The target is the co-chaperone DjlA N-terminal domain-containing protein from Hyphomicrobiales.

Target sequence: MDEAKANAREHFFAAIRTLAASSDSIQTRLINATESILQVTINEFEGDRELKIRFARILDLLAVDQDDLERTAVETAAHMTDFEAVKVADLICDFFIDLH

Starting minibinder: MTLEERAEQLREEFVRAVRAGDEEASVDYFIELYFTIREIEREAGLGIPPLSAEEMLELLDYLVPYVLQ

All structures and effects on binding described here are computational predictions, not measurements.

## Round 1: F30M

Can flexible methionine replace an aromatic ring in the binder's second helix?

Result: F30M ranks far lower and is dropped. Phe30 only grazes the target's Ile53, yet the variant cannot be placed reliably. The ring may support the binder's own fold.

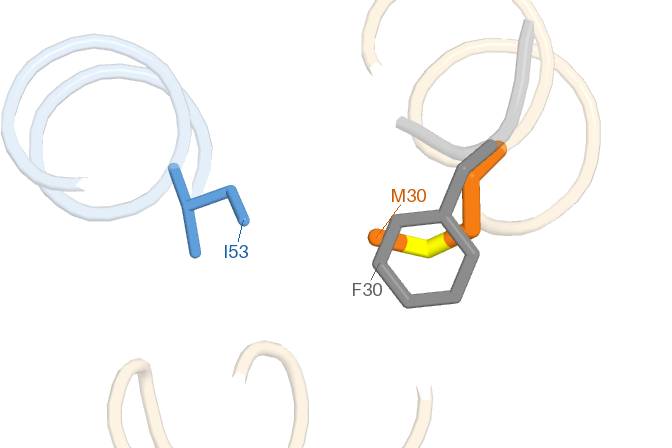
F30M near target Ile53, with the old side chain gray, the new one orange and target residues blue. Each close-up shows one of several predicted models, with close polar atoms joined by dashes; only those that persist from model to model count as bonds in the text.

## Round 2: E24L, R42Y, S52L, A53G

What if helix 2 loses two charges, a loop gains leucine and helix 3 gains glycine?

Result: The set is predicted to be very harmful and is discarded. In the parent sequence, Glu24 and Arg42 form salt bridges to target Lys52 and Asp60, Ser52 brushes target Arg57, and Ala53 rests against target Arg54. The variant has no dependable binding mode. Removing the bridges may contribute, but no single swap can be blamed.

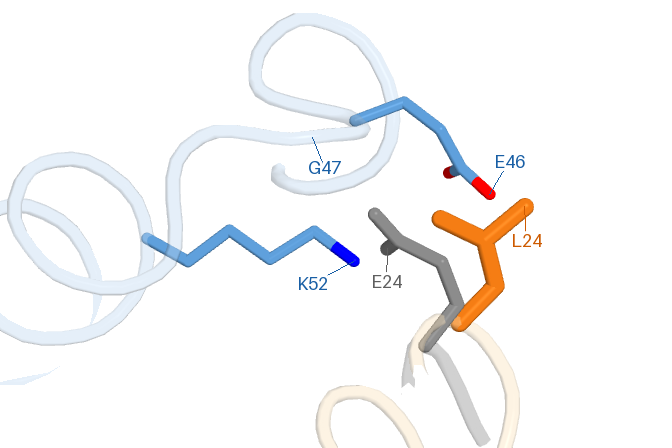
E24L, overlaid on the earlier pose, with target Glu46, Gly47 and Lys52.

## Round 3: G45Y

Is there room for tyrosine in the binder's loop after helix 2?

Result: G45Y ranks far lower, so glycine stays. Gly45 has no lasting contact with the target, but with tyrosine the binder's placement becomes uncertain. Perhaps the turn needs backbone angles that glycine adopts most easily.

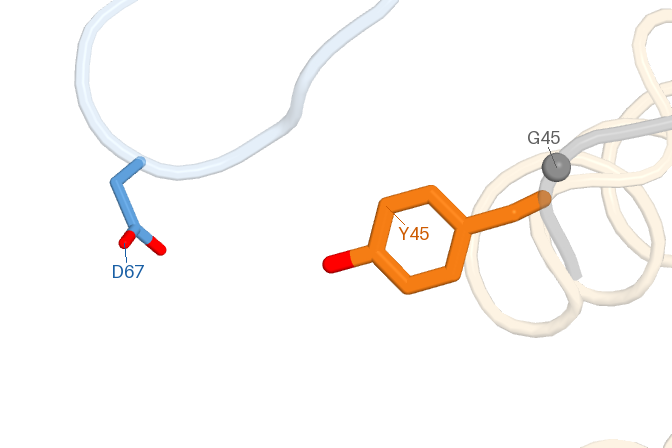
G45Y with target Asp67.

## Round 4: A53S

Does adding a hydroxyl in the binder's third helix matter?

Result: A53S is predicted to be harmless, but brings no gain and is not kept. Both small side chains lie against target Arg54.

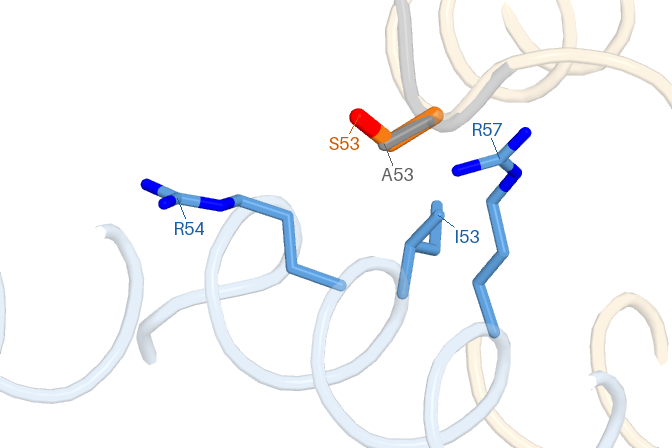
A53S with target Ile53, Arg54 and Arg57.

## Round 5: E43D

What comes of shortening an acidic side chain in helix 2?

Result: The ranking hardly moves, and the parent sequence stands. Neither Glu43 nor its replacement consistently reaches the target.

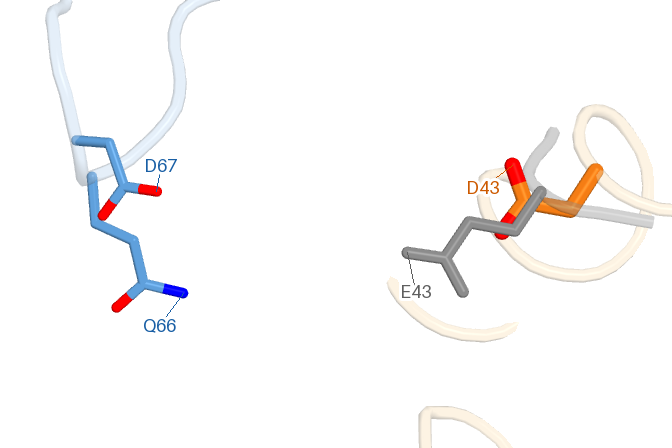
E43D with target Gln66 and Asp67.

## Round 6: F35L

How does leucine compare with phenylalanine midway along helix 2?

Result: The modelled interaction gets much stronger, and F35L enters the parent sequence. Phe35 lies against target Ala56, Arg57 and Asp60, while leucine keeps only the first and last. The binder's Glu39 now meets target Asp65, despite their like charges, and its Arg42 meets target Ala63. A smaller hydrophobic side chain may let the helix settle better.

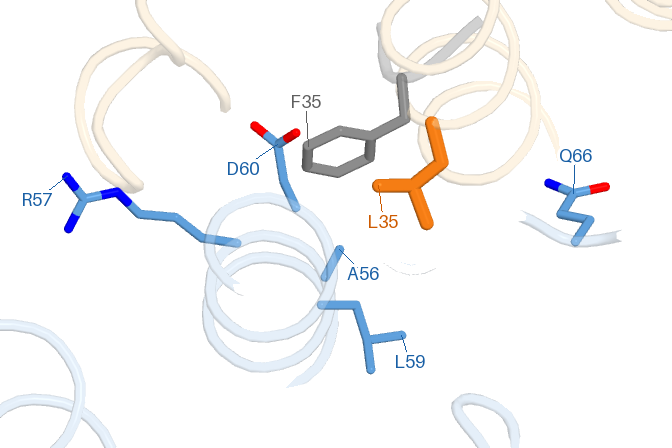
F35L with target Ala56, Arg57, Leu59 and Asp60.

## Round 7: E39Q

What does neutralizing the binder's Glu39, one turn further on, achieve?

Result: E39Q ranks about the same and is set aside. Glutamine removes the like-charge pairing with target Asp65 but only skims it. That aspartate also loses a salt bridge to binder Arg42 and now lies near binder Glu43, so gains and losses may cancel.

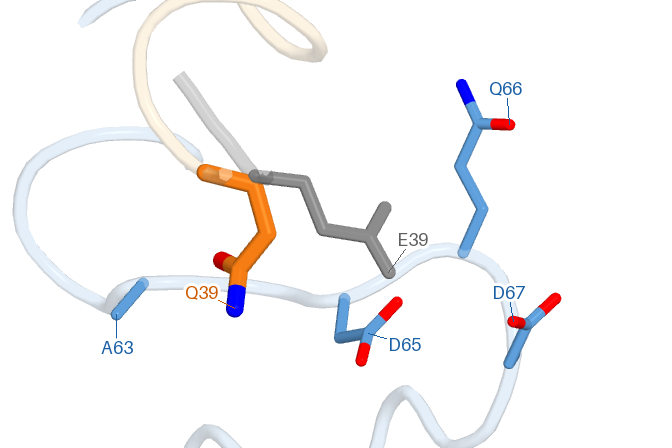
E39Q with target Ala63, Asp65, Gln66 and Asp67.

## Round 8: R6N

And if an arginine in helix 1 becomes a short, neutral asparagine?

Result: The modelled interaction is essentially unchanged, and Arg6 stays. Either side chain makes only glancing contact with target Gln66.

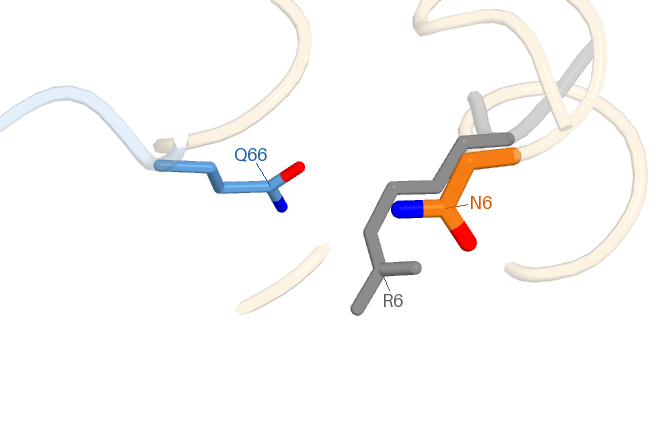
R6N with target Gln66.

## Round 9: L35Q

Would polar glutamine suit binder position 35?

Result: L35Q is predicted to be very harmful and is rejected. Leucine sits against target Ala56 and Asp60, whereas glutamine merely brushes the alanine. Neighboring contacts with target Ala63 and Asp65 also go, suggesting that a nonpolar side chain here helps seat the helix.

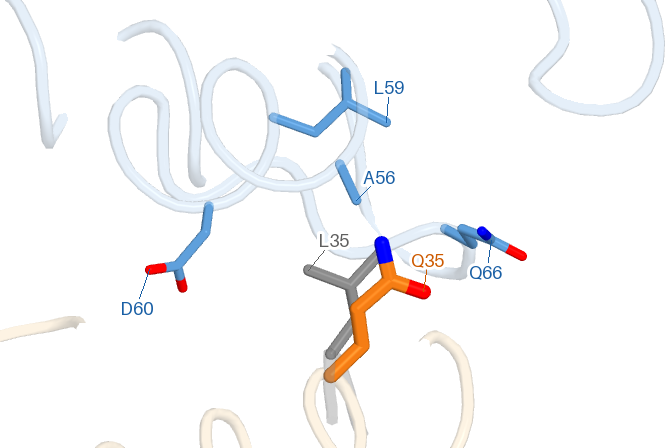
L35Q with target Ala56, Leu59 and Asp60.

## Round 10: E32Q

Does the charge on the binder's Glu32, in helix 2, count?

Result: E32Q ranks level with the parent sequence, which is retained. Neither the acid nor the amide holds a contact with the target.

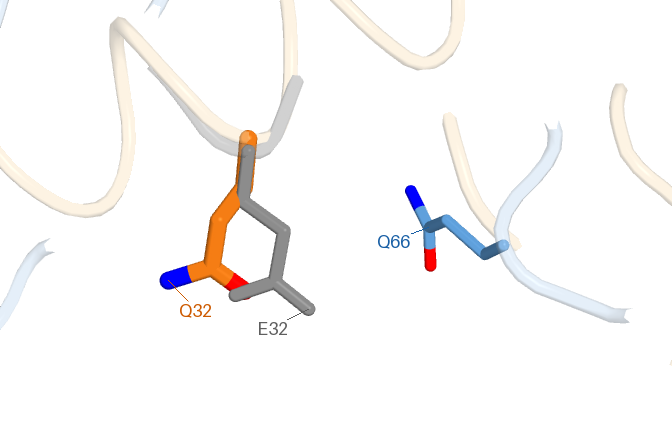
E32Q with target Gln66.

## Round 11: L10A, D28N, Y29A, E39Q

What happens when helices 1 and 2 each trade a large residue for alanine, and two helix 2 acids become amides?

Result: The variant ranks higher, and all four swaps are carried forward. Binder Asp28 forms a salt bridge to target Lys52 but sits near target Glu46. Asn28 hydrogen bonds to the lysine without that repulsion, and binder Val27 now meets the lysine too. Gln39 likewise escapes a like charge, target Asp65, though binder Arg42 loses its bridge there. Positions 10 and 29 make no regular target contact before or after.

Less repulsion is a plausible reason, but E39Q alone is neutral in round 7 and the other swaps are not isolated.

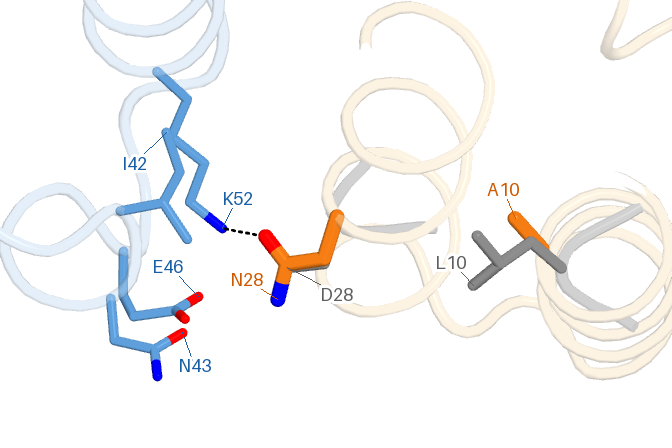
D28N and L10A with target Ile42, Asn43, Glu46 and Lys52.

## Round 12: F30I

Can branched isoleucine stand in for the binder's Phe30?

Result: The modelled interaction gets much weaker, so the ring stays. Its light touch on target Ile53 disappears, and new contacts with target Asp60 and Asp65 do not compensate. Since methionine also fares badly, the ring's shape seems to matter beyond its hydrophobicity.

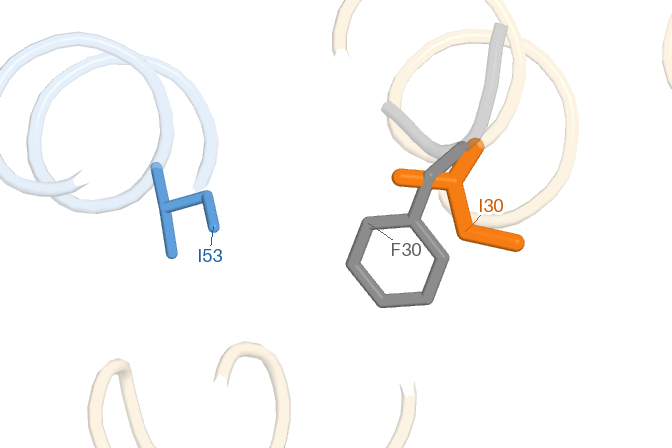
F30I with target Ile53.

## Round 13: R38S

What if Arg38, in the binder's second helix, shrinks to serine?

Result: R38S ranks lower and is dropped. Arginine lies along target Asp60 and forms a salt bridge with it. Serine offers only a hydrogen bond, probably a poor substitute for the opposite charge.

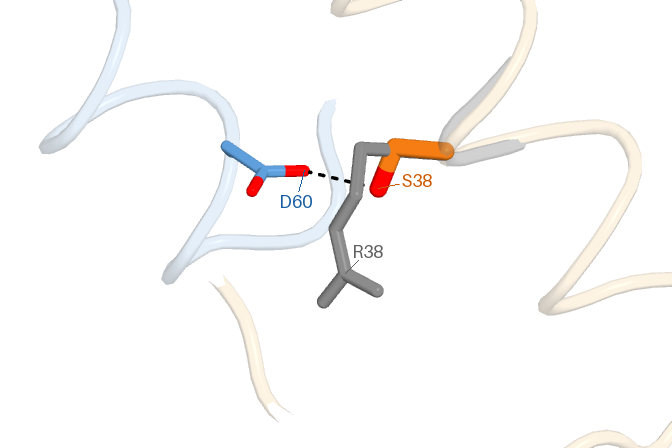
R38S with target Asp60.

## Round 14: Y34F

How does helix 2 fare without the hydroxyl of its Tyr34?

Result: Y34F is predicted to be helpful and joins the parent sequence. Tyrosine scarcely reaches target Asp60, while phenylalanine rests against it. Binder Leu35 and Met56 gain contacts with target Leu59 and Arg57, respectively, although binder Leu57 leaves target Glu50. Removing the hydroxyl may allow a closer fit.

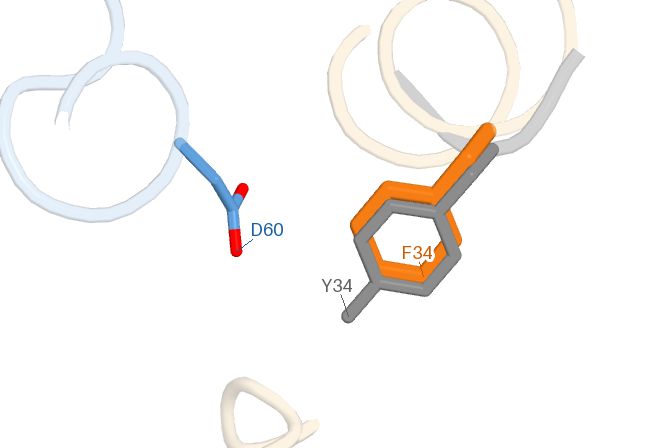
Y34F with target Asp60.

## Round 15: L51I

Does the binder's loop distinguish leucine from its isomer?

Result: L51I is predicted to be harmless, though it is not adopted. A backbone hydrogen bond to target Arg57 gives way to a faint contact, suggesting that this bond is dispensable.

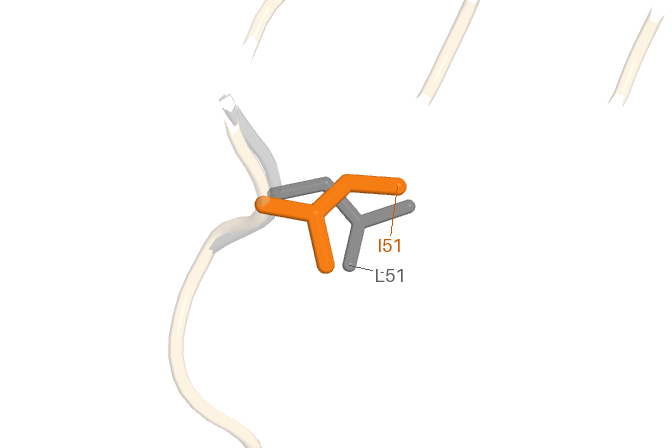
L51I, with no target residue close enough to draw.

## Round 16: R38N

Could an amide do the job of the binder's Arg38?

Result: R38N ranks far lower, and arginine remains. Asparagine still touches target Asp60 and hydrogen bonds to it, but the salt bridge is gone, as is one between binder Arg6 and target Asp65. Both neutral replacements point to a need for charge, though the contacts do not clearly explain why asparagine costs more.

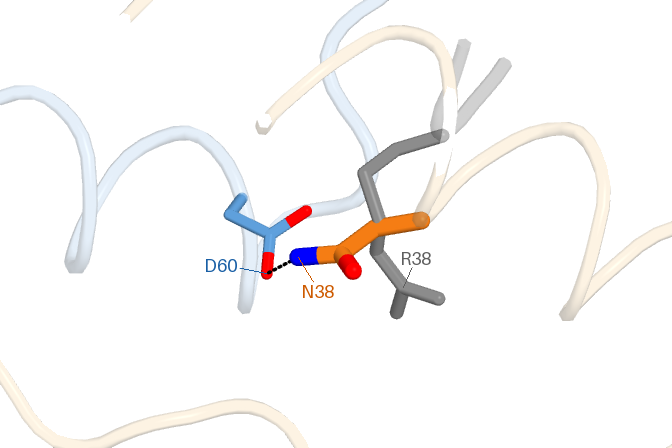
R38N with target Asp60.

## Round 17: R42D

What follows from reversing the charge at position 42 of helix 2?

Result: The modelled interaction gets weaker, and the swap is discarded. Arginine pairs with target Asp60 and leans on target Ala63, whereas aspartate touches target Val64 instead. Binder Phe34 also loses its contact with target Asp60. An acid probably suits this acidic patch poorly.

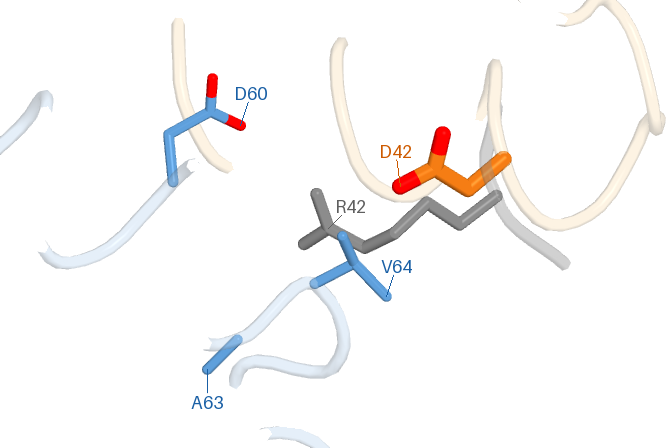
R42D with target Asp60, Ala63 and Val64.

## Round 18: L35M

How does unbranched methionine compare with the binder's Leu35?

Result: L35M is predicted to be harmful, so leucine stays. Both touch target Ala56, Leu59 and Asp60, but binder Phe34 loses its contact with that aspartate, and binder Glu43 its salt bridge to target Arg71. Leucine's compact shape may position its neighbors better.

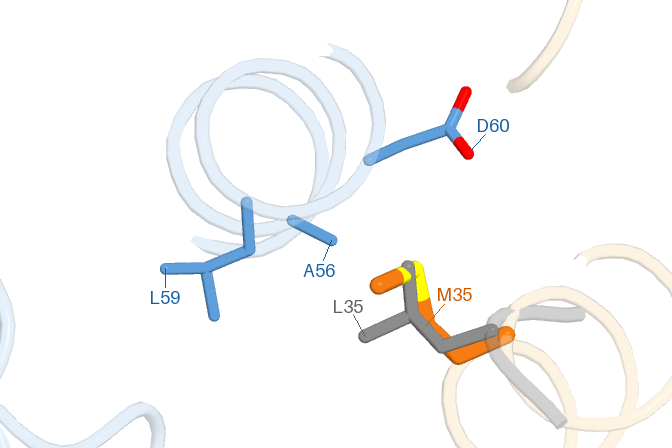
L35M with target Ala56, Leu59 and Asp60.

## Round 19: S52W

What does a bulky tryptophan do in the loop just before helix 3?

Result: S52W ranks far lower and is rejected. Tryptophan presses against target Arg57, which serine only grazes, but the binder shifts. Its Arg6 loses the bridge to target Asp65, and its Leu35 leaves target Leu59. The added bulk seems to unseat it.

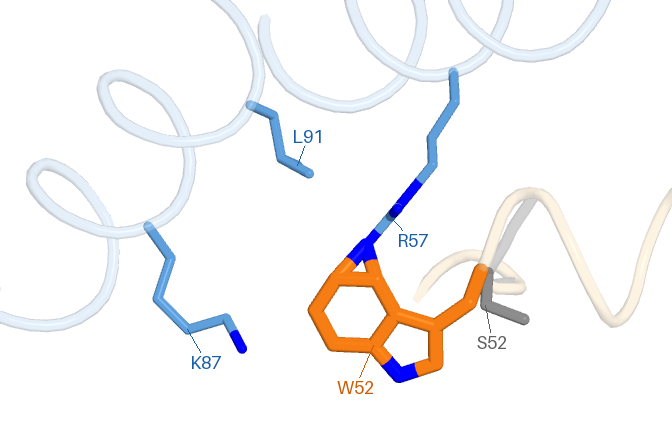
S52W with target Arg57, Lys87 and Leu91.

## What does this target want?

The best design comes from round 14. It carries L10A, D28N, Y29A, Y34F, F35L and E39Q, ranks far higher than the start, and has a confidently predicted interface.

Final sequence: MTLEERAEQAREEFVRAVRAGDEEASVNAFIELFLTIRQIEREAGLGIPPLSAEEMLELLDYLVPYVLQ

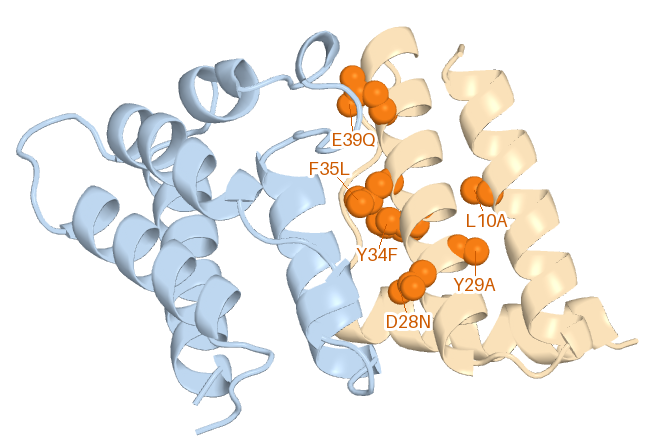
The final complex, with the target pale blue, the binder pale orange and side chains that differ from the start as orange spheres.

The predictions favor a closely fitted nonpolar face on binder helix 2. Leucine at position 35 outranks phenylalanine, methionine and glutamine, while phenylalanine is preferred at 30 and 34. Binder Ile31, Met56 and Leu57, which are never varied, gather around target Ile53.

Around that face, they favor arginines at binder positions 38 and 42 to pair with target Asp60. Amides at 28 and 39, near target acids, are supported only as part of a combined change. Binder Glu24 and Asp61 bridge to target Lys52 and Arg49, though neither is tested alone.

They disfavor a polar residue at binder position 35, loss of the ring at 30 or of either arginine facing target Asp60, and bulky aromatics in place of the binder's small loop residues Gly45 and Ser52.